The target is an Fe/B12 periplasmic-binding domain-containing protein: MAIYTPGPFRLVTVNNAPERAKYVIGRVIDGLKDRYEIEYVGNCDGPHEVETKVMSLQPDILCCASMWTAEESEGMIETARGIRPNIKTHAIPYGLQVAKGPEAIVEHLKDQIPRLLG

The starting nanobody, numbered sequentially along its chain, is: QVQLQESGGGLVQPGGSLRLSCAASGFTFSYYIMSWVRQAPGEGREWVSAITGITKIAYYADSVKGRFTIARDNVKNTLYLLMDSLKSDDTAVYYCARGVIAPDNQEPIKIWGQGTQVTVSS

A model of the two together, with the target as the first chain:
Amino acid sequence: MAIYTPGPFRLVTVNNAPERAKYVIGRVIDGLKDRYEIEYVGNCDGPHEVETKVMSLQPDILCCASMWTAEESEGMIETARGIRPNIKTHAIPYGLQVAKGPEAIVEHLKDQIPRLLG
Amino acid sequence: QVQLQESGGGLVQPGGSLRLSCAASGFTFSYYIMSWVRQAPGEGREWVSAITGITKIAYYADSVKGRFTIARDNVKNTLYLLMDSLKSDDTAVYYCARGVIAPDNQEPIKIWGQGTQVTVSS
């Protein structure tokens, strides 16, 4: 039993399908609850919201969904780091959900988020 | 391909004014923090000012606060630095950059222009 897990880590996604993001992140948080306390605090519908959401929500983690190209994710990450230099960031590989479905996204993040957090 | 092109530098007397411009292309300008960085001869780079893309919140180094004004025009994809009350210490090459909102941010600036010379001399 992990009564005192590290956190809370405040997570924001960038996803043009916010209900899908909520579902996937909920699955990831539940799957990691024994190891980390993660709070899902918001979503950006696209690159145009990253600045305002990072400034207002002050997240610990920014996660770019798989619909963004590597170039798009790099730009969003640059903006986030320009505001919060210590923010942890992850870009899900472009096209992963299309290629392998949403369960693959859940498993990918369950693997990658711990690597960000230590 | 990202490009930043500065202009508007020149020779000016102490107490004078200049406006620097930076034309940006190859990226969605309004999504990015933009900054001015300067480098005097034989000196390291000094962060001068930054402005956020969407909210247009401006930040200044203490050395220029009250004298310089950063602005952006997201329709024309142009960044500006309005410099008033210029001093000899302001003599430097001024660079436009995609940047950070604080001078002590360790994130490296990877995108910047060729620079424009500002010389403040009597």

Every structure and binding effect here is computed rather than measured.

We begin with Y59P in the binder's CDR2, where Tyr59 only grazes the target's Met55. The variant is expected to be a stronger binder and becomes the working design, on which we build. Pro59 makes no lasting contact, but the binder's Thr52 gains a hydrogen bond to target Glu51, and its Ile57 settles against Met55. The benefit seems indirect, perhaps from proline adjusting the neighbouring backbone.

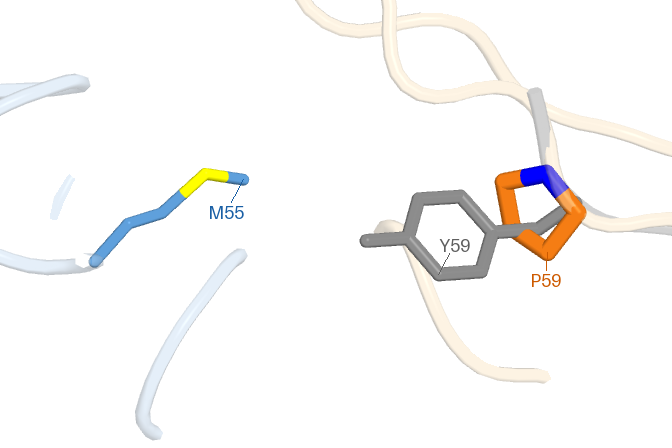
Y59P beside target Met55, with the old side chain gray, the new one orange and target residues blue. Only one of the repeated predictions is pictured each time, with dashes for its possible hydrogen bonds; the text counts only contacts that most of the models share.

Next comes Y32D in CDR1, where the ring of Tyr32 lies against the target's helical Gly75 and Glu78. We expect a much weaker binder, so Tyr32 stays. No reliable pose emerges, but aspartate plausibly gives up the ring's packing and brings a negative charge close to Glu78.

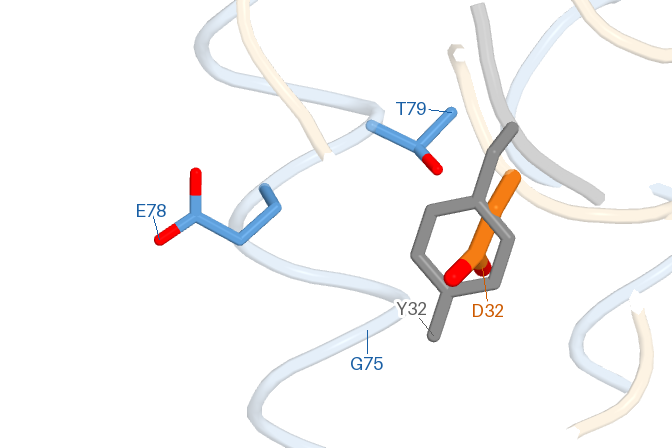
Y32D with target Gly75, Glu78 and Thr79.

In CDR3 we try N105Q/E107N. Asn105 hydrogen-bonds to the backbone of target Arg81 and Gly82 and rests on Pro85, while Glu107 packs and forms a salt bridge with Arg81. This pair is expected to bind far more weakly and is dropped. Gln105 has no stable contact, and Asn107 bonds to the Pro85 backbone instead. A new contact between binder Thr55 and target Met55 apparently cannot repay the losses.

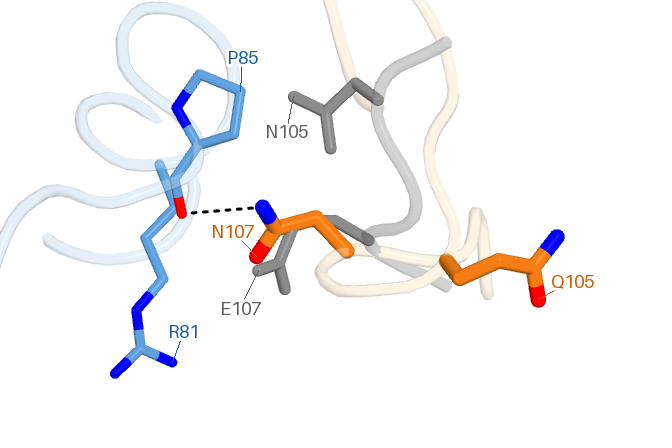
N105Q/E107N near target Arg81 and Pro85, with the old binder overlaid on the new pose.

N105Q/E107G replaces the same two residues, which hold the target's Arg81, Gly82 and Pro85. Again the prediction is a much weaker binder than the working design, this time without a trustworthy pose. Both variants lengthen residue 105 and remove the charge at 107, so we cannot tell which matters more.

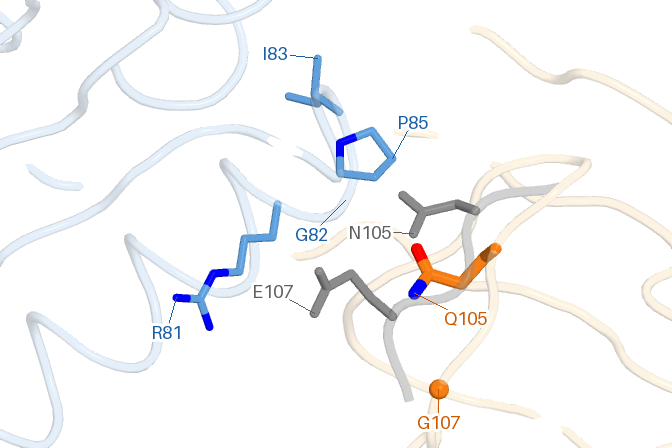
N105Q/E107G with target Arg81, Gly82, Ile83 and Pro85.

R98Y changes the CDR3 arginine that lies against target Glu78 and forms a salt bridge with it. The result is expected to be a far weaker binder, and we keep Arg98. The new contacts are uncertain, but a neutral tyrosine cannot supply the charge pairing, which is the likely cost.

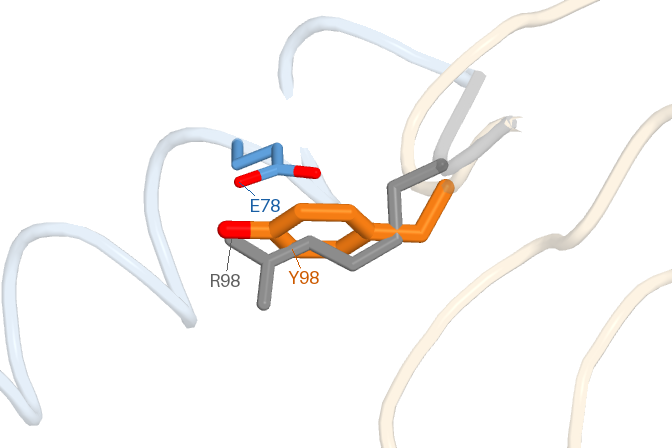
R98Y beside target Glu78, with the variant overlaid on the earlier pose.

The next step, I33L, alters a CDR1 residue that sits against target Gly82. Predicted binding is much weaker, so Ile33 remains. There is no dependable pose to explain why. Glycine leaves the helix backbone exposed, and fitting closely against it may depend on where a side chain branches.

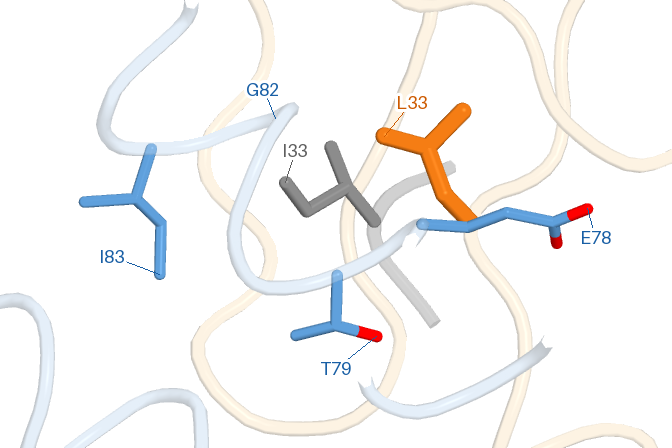
I33L with target Glu78, Thr79, Gly82 and Ile83.

Y31H/E107D involves two loops. Tyr31 covers target Pro47 and His48, and its backbone hydrogen-bonds to Thr79; Glu107 pairs with target Arg81. We expect a far weaker binder and set it aside. The complex cannot be placed with confidence. Histidine offers a smaller ring and aspartate a shorter reach, and either could be responsible.

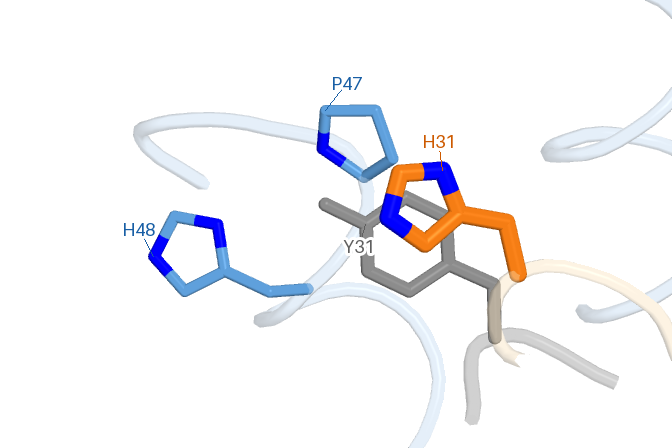
Y31H beside target Pro47 and His48.

Now consider G53D/E107D. The backbone of Gly53, in CDR2, hydrogen-bonds to target Glu51, and Glu107 has its salt bridge to target Arg81. This too is expected to be a much weaker binder, and its pose is unresolved. An acid near Glu51 could be repelled, although E107D, shared with the previous step, may contribute.

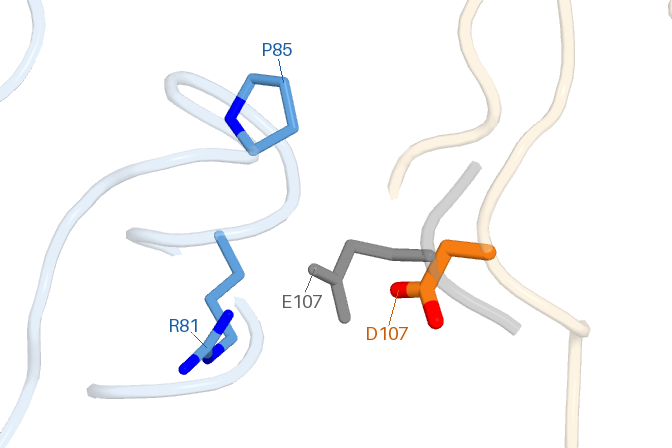
E107D near target Arg81 and Pro85, with the variant overlaid on the earlier pose.

Y32W/R98L changes both partners of target Glu78: Tyr32, which also touches Gly75, and the salt-bridging Arg98. The expectation is far weaker binding, so neither mutation is kept. Without a credible pose, we can only infer that losing the charge hurts, as with R98Y, and that tryptophan may be too bulky.

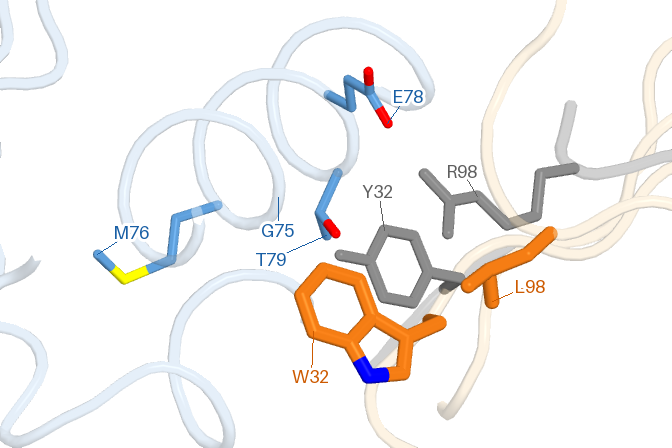
Y32W/R98L with target Gly75, Met76, Glu78 and Thr79.

Within CDR3 we turn to I101L/P108L. Ile101 makes a backbone-to-backbone hydrogen bond with target Gly82, while Pro108 has no regular partner. This variant is expected to be a stronger binder and becomes the working design. Leu101 keeps the bond and touches target Ile83, and Leu108 lies across Arg81 and Pro85. The added nonpolar contact seems to outweigh the loss of Asn105's hydrogen bonds and Glu107's packing, though neither leucine is tested alone.

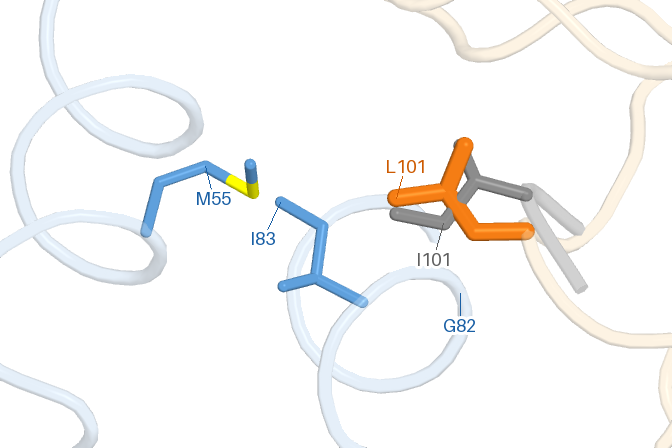
I101L with target Met55, Gly82 and Ile83.

K56Q/V100T/L101I follows. Lys56 only brushes target Glu51, Val100 rests on Gly82, and Leu101 holds Gly82 and Ile83. We expect a stronger binder, and all three mutations carry forward. Gln56 stays marginal, and Ile101 keeps leucine's contacts. Thr100 retains the packing and adds a hydrogen bond to the Gly82 backbone, while binder Ala102 now meets target Pro85. A hydroxyl on a valine-sized side chain is an attractive explanation, but this step does not isolate it.

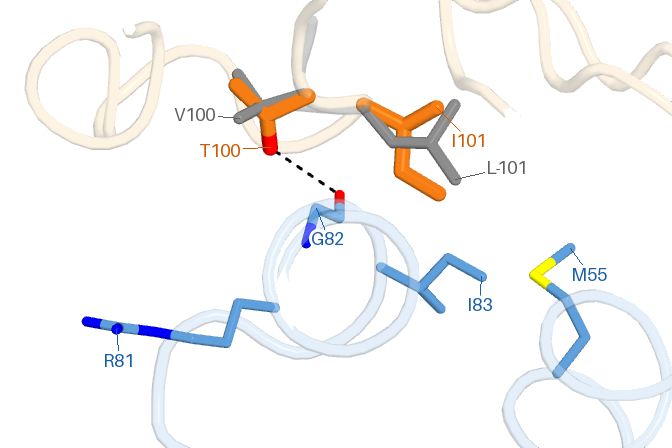
L101I and V100T with target Met55, Arg81, Gly82 and Ile83.

Y31E/T55H replaces the ring over target Pro47 and His48, along with Thr55, which hydrogen-bonds to target Glu51 through both backbone and side chain. The variant is expected to be a much weaker binder and is discarded. Its placement is uncertain; lost ring packing, a lost hydroxyl or both could account for the drop.

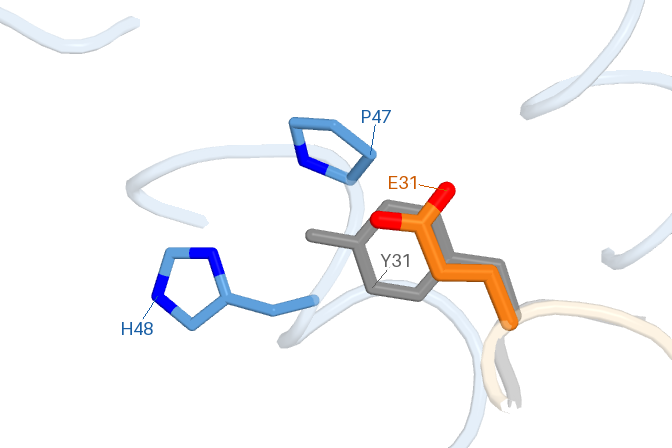
Y31E near target Pro47 and His48, with the variant overlaid on the earlier pose.

With R98H/T100K we alter the salt bridge to target Glu78 and the threonine that touches and bonds to target Gly82. Far weaker binding is predicted, and the working design stands. No convincing pose is available, but histidine is mostly uncharged, and lysine may be too long to sit so close to the helix.

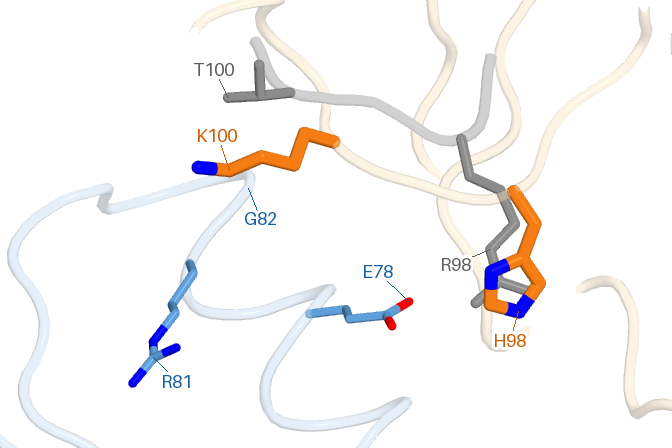
R98H/T100K with target Glu78, Arg81 and Gly82.

T55V swaps a hydroxyl for a methyl group on a residue that hydrogen-bonds to target Glu51. We expect a much weaker binder, so Thr55 stays. Val55 makes no sustained contact, binder Ile54 loses its backbone bond to Glu51, and Ala102 leaves target Pro85. Since the size hardly changes, the hydroxyl probably anchors this part of the loop.

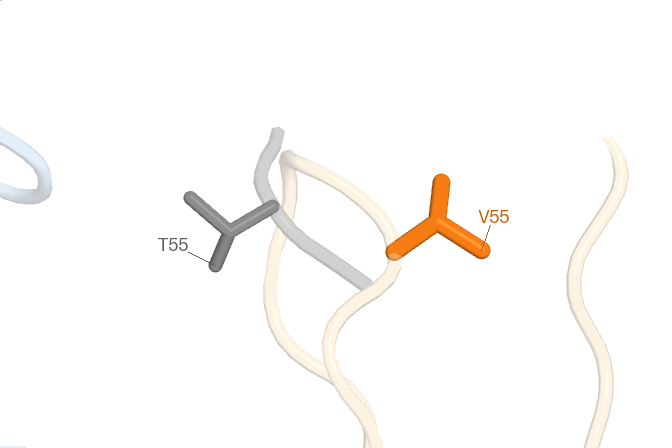
T55V, with the old binder overlaid on the new pose and no target residue near enough to draw.

Next door is I54S. Ile54 bonds to target Glu51 through its backbone and packs against both Glu51 and the target's Thr52. This is expected to be a far weaker binder and is not kept. Ser54 retains the backbone bond and adds a side-chain bond to Glu51, and binder Gln56 reaches target Met55. However, the isoleucine's packing disappears, as do Thr55's bonds and Ala102's contact. Nonpolar bulk here may seat the loop so that its neighbours can bond.

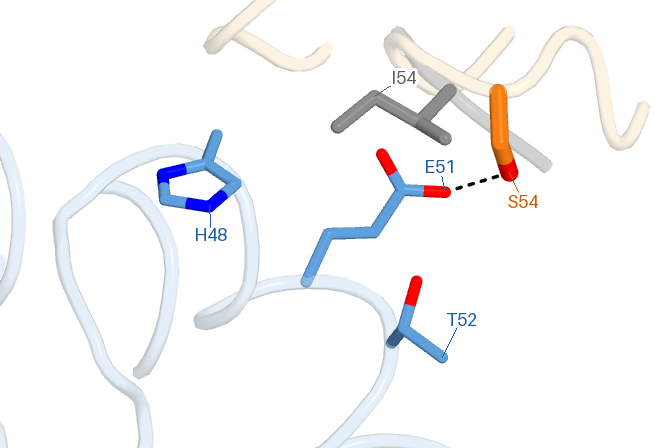
I54S with target His48, Glu51 and Thr52.

I33V/L108G trims two side chains: Ile33, now against target Gly82 and Ile83, and Leu108, against Arg81 and Pro85. The prediction is a much weaker binder, so we keep both originals. Val33 reaches only Gly82, and Gly108 holds nothing steadily. Lost packing is the likely cause, though we cannot divide it between the sites.

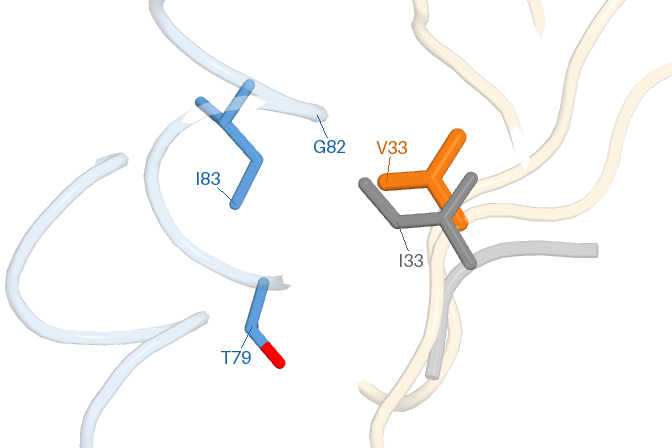
I33V with target Thr79, Gly82 and Ile83.

Y31L/T52H/G53L changes the tyrosine at target Pro47, His48 and Thr79, together with the binder's Thr52 and Gly53, both hydrogen-bonded to target Glu51. Binding is expected to be far weaker, and the mutations are dropped. The pose is unreliable, but larger residues may crowd Glu51, and leucine lacks tyrosine's flat face.

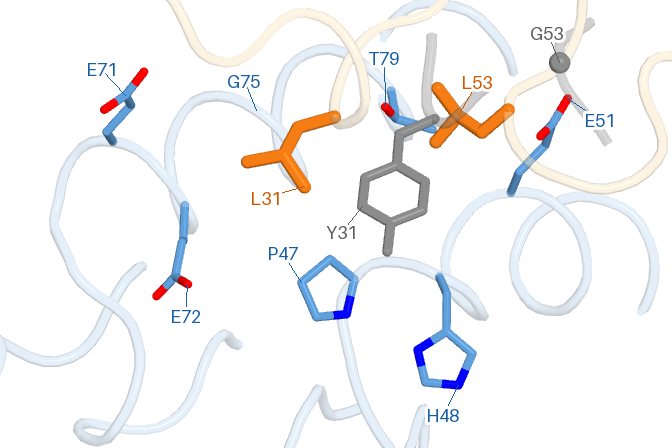
Y31L and G53L with target residues including Pro47, His48, Glu51 and Thr79.

In T52V/L108D, the binder's Thr52 starts out touching and hydrogen-bonding to target Glu51, and Leu108 covers target Arg81 and Pro85. We expect a much weaker binder and leave the working design unchanged. Val52 keeps the packing without the bond, while Asp108 trades its packing for a salt bridge to Arg81. That new charge pair apparently cannot cover the combined losses.

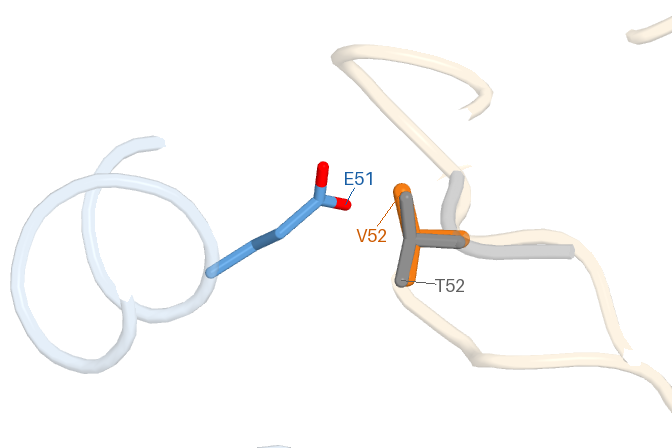
T52V beside target Glu51.

The best design of the series carries K56Q/Y59P/V100T/P108L and is expected to be a far stronger binder than the start: QVQLQESGGGLVQPGGSLRLSCAASGFTFSYYIMSWVRQAPGEGREWVSAITGITQIAPYADSVKGRFTIARDNVKNTLYLLMDSLKSDDTAVYYCARGTIAPDNQELIKIWGQGTQVTVSS

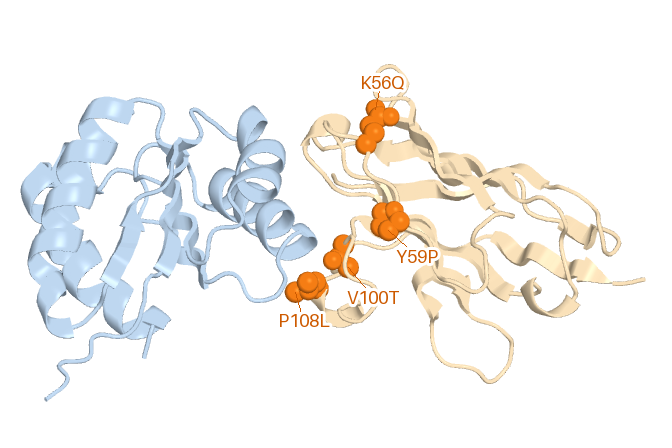
The final complex, with the target pale blue, the binder pale orange and side chains that differ from the start as orange spheres.

So what does this target want? Around its Glu51, the predictions favor a CDR2 rich in hydrogen-bond donors: hydroxyls at binder positions 52 and 55, and the backbone of residues 53 to 55, with glycine at 53. Nonpolar side chains support this arrangement, with Ile54 against target Glu51 and Thr52, and Ile57 against Met55. In CDR1 they favor tyrosine at 31 over target Pro47 and His48, tyrosine at 32 over Gly75 and Glu78, and isoleucine at 33 against Gly82 and Ile83.

In CDR3 they favor Arg98 to pair with target Glu78, Thr100 and the backbone of residue 101 to bond with Gly82, isoleucine or leucine at 101 against Ile83, and Leu108 across Arg81 and Pro85. They argue against an acid at 32, reshaping Ile33, shrinking Ile54 to serine, and removing the hydroxyl at 55 or the charge at 98. Bulk at 52, 53 or 100 and changes at 105 and 107 also look risky, though that advice, like the preferences at 31, 100 and 108, rests on mutations made together.